# Fitting a minibinder to a DUF1801 protein

Let's begin with the surface our binder covers. The target is a DUF1801 domain-containing protein from Actinomycetes, and the site is a patch of strands and loops, rich in aromatic rings and dotted with charged side chains. A 72-residue minibinder lays two helices across it.

Here is the target: MDAHEYVAAVPETHRALFERVDRLLREGRDDLETDLSYGILRYRRPGPARARRPALYLGVWEHGVSLYGWSADRDGGFGERHPDLLGGRGTLKLTQARAGEVPDEDLRALFAAALDGPQG

And here is the starting binder: GSDERAADRRQAWRMLQGMEKDLEAELEDEENREDAREDFFAKFGPIAELAGPDAPPEFRELFERVARRLAQ

The predicted pose of the binder on its target:
């Protein structure tokens, strides 16, 4: 399975949520690289092959969409605004029922913190 | 239901297999070892929820094997 096959297999019930998150990840990052890592999507900044690069992971599950690889210490304020969506060590759990409670701006701030480095 | 959990267990199975395959190399780099552990632990939330006593033994064995490696 590759990333295109993974995206094609996203269930209809989660399609809109996935597409919203995918769009917000790519917004302003037209060079963002996407591949499959450990069976889920990895969104990664371009860089040297062997350097550790800013990255986020996205898995589609029965409950919705989970995001991994961000740091609670540098989350753009997301954890303070939405503490009940955190599933532990750097896991964000977006269910269909709760995703509408999260403004796009809050996701943008999280993604900027995770992918664009220190707050500017 | 159990069918929904089975689908999630299949995805988690693929994640665990990939982790087991690559984990040794990722953890041998002393400079990046702690960051690699954090990345792997972050993925464990949904996987750990699927590895309870009702999980198939093969799944639990793989989960526990990867978890032991991460604890080293």

The structures and outcomes we discuss are all predictions, with no binding experiment behind them. We compare each candidate with the baseline, the best design so far, and keep its mutations only if it improves on that design.

## Helix 2 against the strands and loops

Our first candidate makes two mutations in the binder, Asp39 to Gly and Pro46 to Lys. Predicted affinity decreases. In the baseline, Asp39 forms a salt bridge with target Arg52, and Pro46 rests against target Trp61 and Tyr68. The candidate cannot be placed reliably on the target, and we can't divide the blame between its mutations.

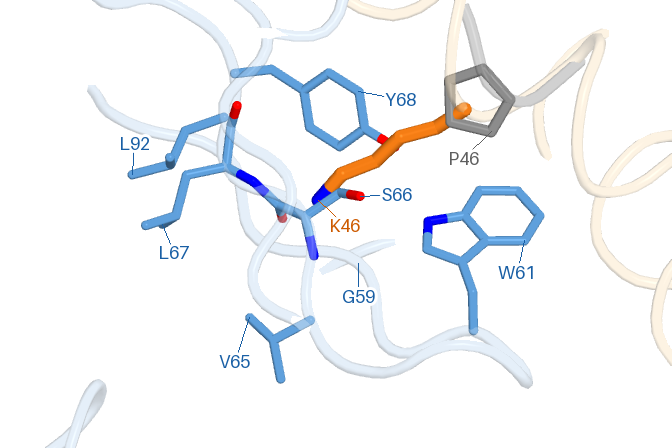
Pro46 to Lys is overlaid on the earlier pose near target Trp61, Ser66 and Tyr68, with the old side chain gray, the new one orange and target residues blue. Only one of the repeated predictions is pictured each time, with dashes for its possible hydrogen bonds; the text follows the consensus of the predictions, so the two can differ.

Now take Pro46 to Asp alone. Predicted affinity increases, and this becomes the baseline. Aspartate keeps the contacts with target Trp61 and Tyr68, adding hydrogen bonds to Ser66 and Tyr68 and a salt bridge to Lys93. Its carboxylate probably satisfies polar partners that proline leaves unused.

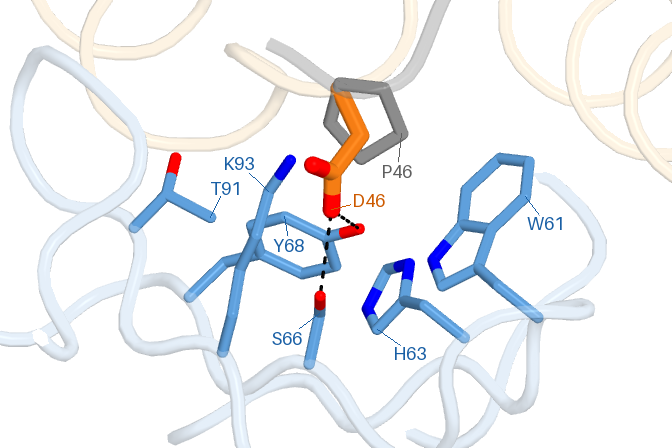
Pro46 to Asp is shown among target Trp61, Ser66, Tyr68 and Lys93.

With Ala42 to Tyr, predicted affinity holds about steady, so alanine stays. Alanine only brushes the target loop from Arg89 to Thr91, whereas tyrosine lies against Gly69, Arg89 and Gly90 and makes a backbone hydrogen bond to Thr91. Notice that more contact need not bring a gain.

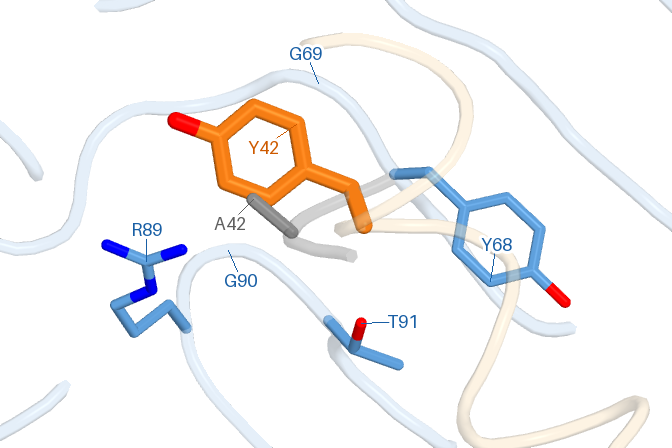
Ala42 to Tyr appears beside target Gly69, Arg89, Gly90 and Thr91.

What about Asp46 to Met? Predicted affinity decreases sharply, and no dependable binding arrangement emerges. Methionine cannot reproduce aspartate's bonds to target Ser66, Tyr68 and Lys93, which suggests that polar chemistry matters here despite the surrounding rings.

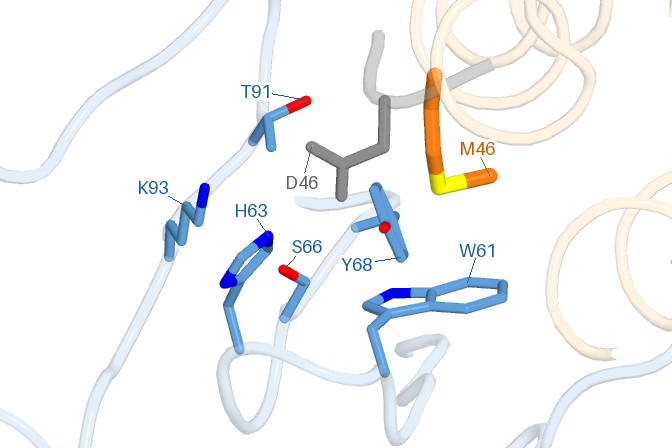
Asp46 to Met is drawn with target Trp61, Ser66, Tyr68 and Lys93.

## Both helices around the aromatic patch

On helix 1, Met15 to Leu leaves predicted affinity essentially unchanged, and we keep methionine. It touches target Tyr38, Ile40 and Trp61, while leucine touches Ile40 and Tyr68. The binder also shifts: its Asp8, for example, leaves target Trp61 and pairs with Lys93. The gains and losses may simply cancel.

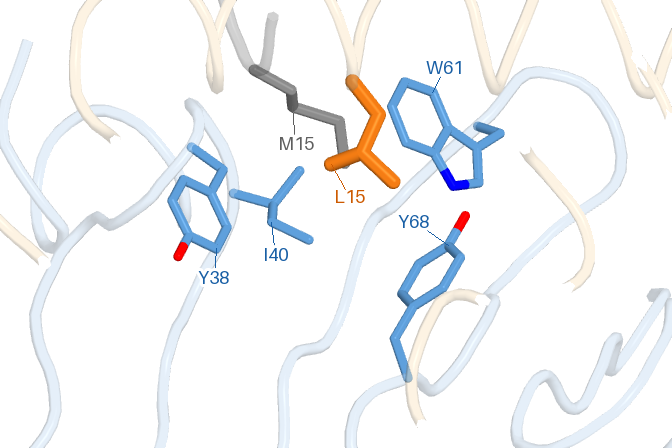
Met15 to Leu is shown with target Tyr38, Ile40, Trp61 and Tyr68.

The next candidate combines Phe44 to Tyr with Gly45 to Ala, on helix 2. We see a large decrease in predicted affinity. Neither original residue has a consistent target contact, and the candidate's placement is uncertain, so the contacts don't explain this result.

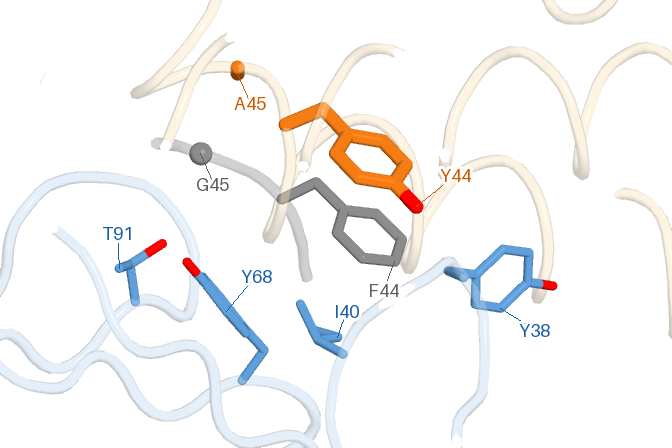
Phe44 to Tyr and Gly45 to Ala are overlaid on the earlier pose near target Tyr38, Ile40, Tyr68 and Thr91.

When we change Gln11 to Leu, predicted affinity decreases steeply, leaving no trustworthy pose. From helix 1, glutamine nestles against target Tyr6, Ile40 and Trp61, hydrogen bonding to Tyr6 and the backbone of Val60. Leucine offers similar bulk but can make neither bond, a likely reason for the loss.

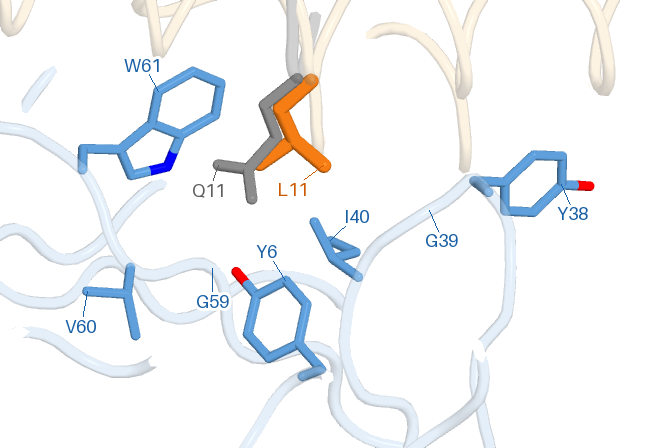
Gln11 to Leu is overlaid on the earlier pose among target Tyr6, Ile40, Val60 and Trp61.

Back on helix 2, Gly45 to Asn decreases predicted affinity greatly. The glycine has no persistent partner in this baseline, and the candidate has no clear placement, so contacts tell us little. Since the earlier candidate carrying alanine here also fares badly, there may be little room for a side chain.

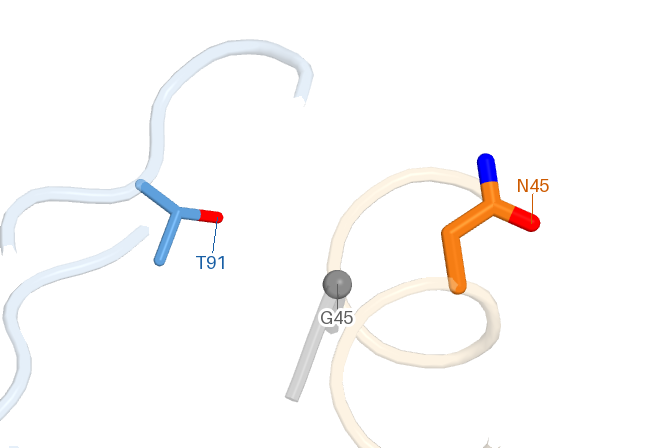
Gly45 to Asn appears next to target Thr91.

Consider Asp39 to Val, on the same helix. The decrease in predicted affinity is large, and the complex cannot be modelled with confidence. Valine removes the salt bridge to target Arg52, but it is also nonpolar and branches close to the backbone, so charge may be only part of the explanation.

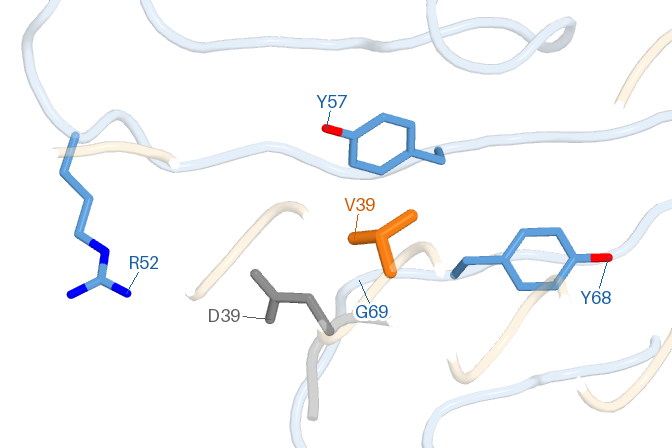
Asp39 to Val is drawn with target Arg52, Tyr57 and Tyr68.

Changing Met19 to Phe on helix 1 decreases predicted affinity markedly. Methionine only grazes target Tyr38, and we have no reliable structure for the candidate. Perhaps a rigid ring cannot fit where a flexible chain does.

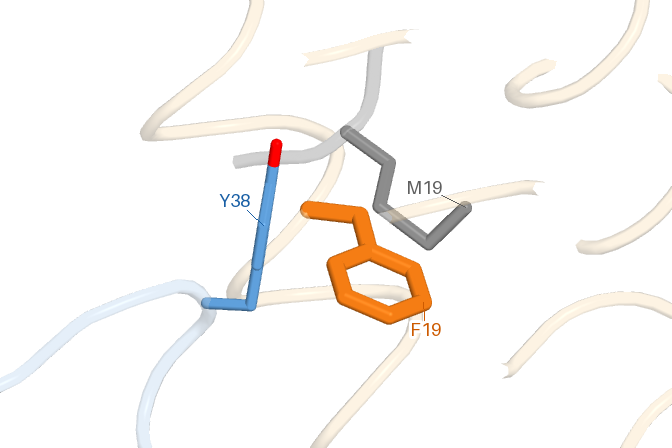
Met19 to Phe is shown beside target Tyr38.

For Arg14 to Phe, also on helix 1, predicted affinity is about the same, and the baseline stands. Arginine skims target Tyr38, whereas phenylalanine settles on Gly39 and Trp61. The binder moves too, with its Glu4 and Asp8 giving up contacts at target Glu62 and Trp61 and pairing with Lys93. It looks like an even trade.

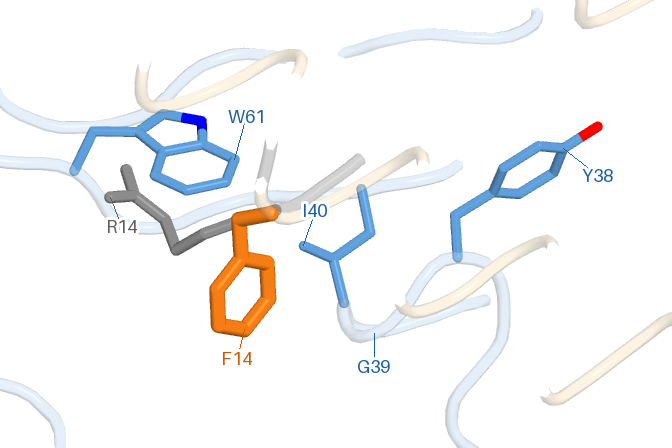
Arg14 to Phe appears near target Tyr38, Gly39 and Trp61, with the old binder overlaid on the new pose.

Now we try Lys43 to Met on helix 2. Predicted affinity increases greatly, and we carry the mutation forward. Lysine lies against target Tyr57 and Tyr68 without a salt bridge. Methionine keeps both contacts and reaches Ile40, while elsewhere binder Asn32 meets target Arg52. The likely benefit is filling a largely nonpolar site without the cost of pulling a charge out of water.

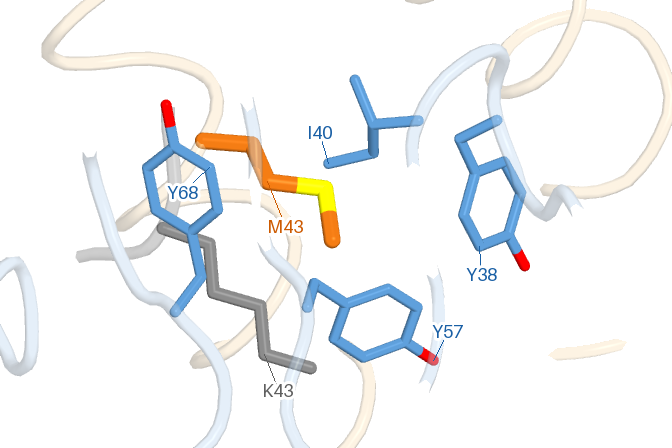
Lys43 to Met is shown among target Ile40, Tyr57 and Tyr68, with the old binder overlaid on the new pose.

## From the rim to the central rings

Near the start of helix 1, Glu4 to Met increases predicted affinity and joins the baseline. Glutamate sits at the fringe of target Glu62, another negative charge. Methionine leans on both His14 and Glu62, so it plausibly replaces repulsion with packing. Binder Gly1 also gains a backbone hydrogen bond to target Glu62, while binder Asn32 slips away from target Arg52.

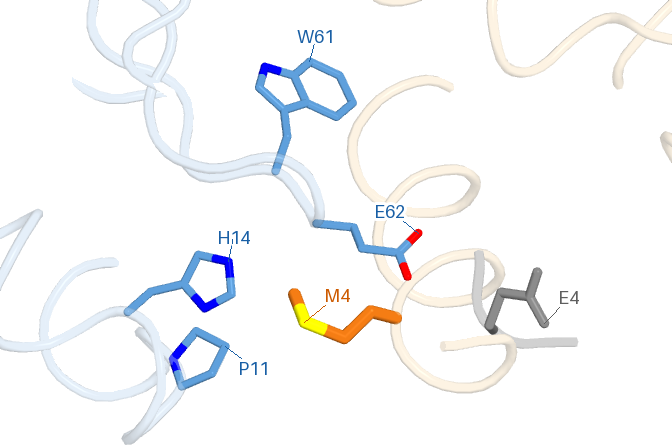
Glu4 to Met is drawn near target Pro11, His14 and Glu62, with the old binder overlaid on the new pose.

Next come Gly18 to Tyr and Asn32 to Glu, one on each helix. Together they increase predicted affinity, and we keep both. Glycine hardly reaches target Tyr38, whereas tyrosine covers Tyr38 and Gly39. Position 32 has only a glancing contact with target Arg52, before and after. Meanwhile, binder Glu31 gains a salt bridge to Arg52 as binder Asp39 loses its own, and binder Asp46 adds a hydrogen bond to target His63. The new ring is a tempting explanation, but no candidate isolates it.

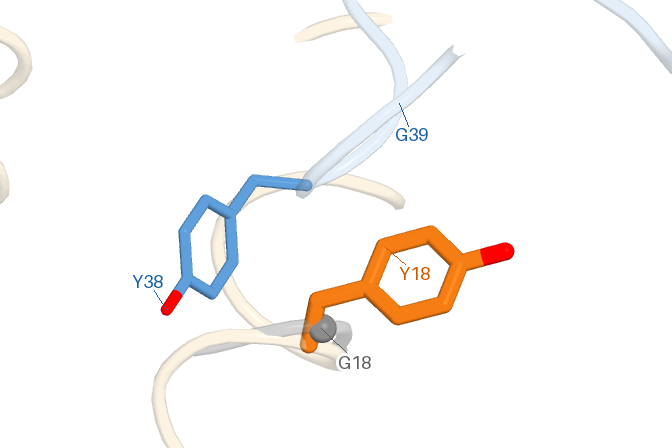
Gly18 to Tyr appears beside target Tyr38 and Gly39.

On helix 2, we pair Asp39 to Gln with Phe41 to Leu. Predicted affinity decreases, so neither is kept. Glutamine retains the contact with target Tyr57 and adds a hydrogen bond to it, while leucine touches target Arg89 as phenylalanine does. The cost may lie farther along the helix, where binder Ala42, Gly45 and Asp46 lose contacts with target Gly90, Lys93 and His63, respectively.

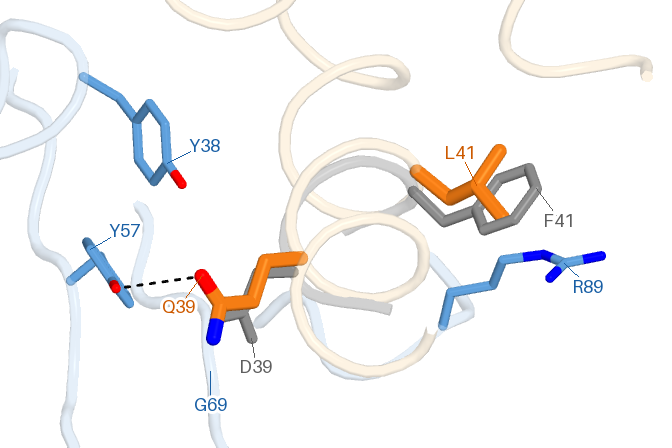
Asp39 to Gln and Phe41 to Leu are shown with target Tyr57 and Arg89.

With Met15 to Phe on helix 1, predicted affinity decreases sharply. In this baseline, methionine fits against target Ile40 and Trp61, but phenylalanine contacts Tyr38 instead. Binder Tyr18, Glu31 and Phe41 also lose contacts with target Gly39, Arg52 and Arg89, respectively. Since leucine is tolerated in an earlier baseline, the ring's bulk is a plausible cause.

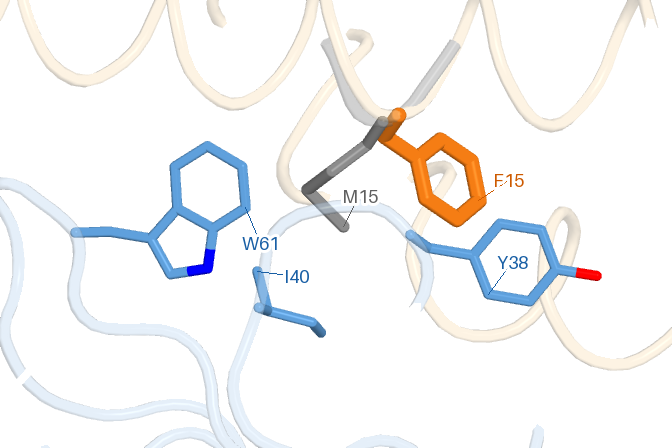
Met15 to Phe is drawn among target Tyr38, Ile40 and Trp61.

## The whole interface

Our best design carries Glu4 to Met, Gly18 to Tyr, Asn32 to Glu, Lys43 to Met and Pro46 to Asp. Its predicted affinity is far above that of the starting binder, and its interface is modelled with confidence.

Here is its sequence: GSDMRAADRRQAWRMLQYMEKDLEAELEDEEEREDAREDFFAMFGDIAELAGPDAPPEFRELFERVARRLAQ

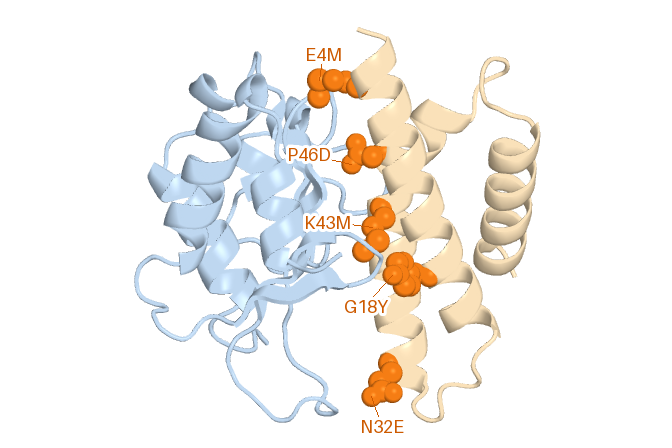
The whole final complex shows the target in pale blue and the binder in pale orange, with side chains that differ from the start as orange spheres.

So what does this target want? On binder helix 2, the predictions favor a flexible, uncharged methionine at 43 against target Tyr57 and Tyr68. One turn away, they favor aspartate at 46, bonding to target His63, Ser66, Tyr68 and Lys93. Acidic residues at 31, 35 and 49 complement target Arg52 and Lys93 in the model, though no candidate tests them.

On helix 1, the predictions favor methionine over glutamate at 4, a hydrogen-bonding glutamine at 11, and methionine or leucine at 15 against target Ile40. Tyrosine at 18, over target Tyr38, is favored in combination with glutamate at 32.

They argue against hydrophobic replacements at binder positions 11, 39 and 46, against phenylalanine at 15 or 19, and against enlarging Gly45. Even on this aromatic surface, the favored design keeps polar side chains at 11 and 46, where the target offers them partners.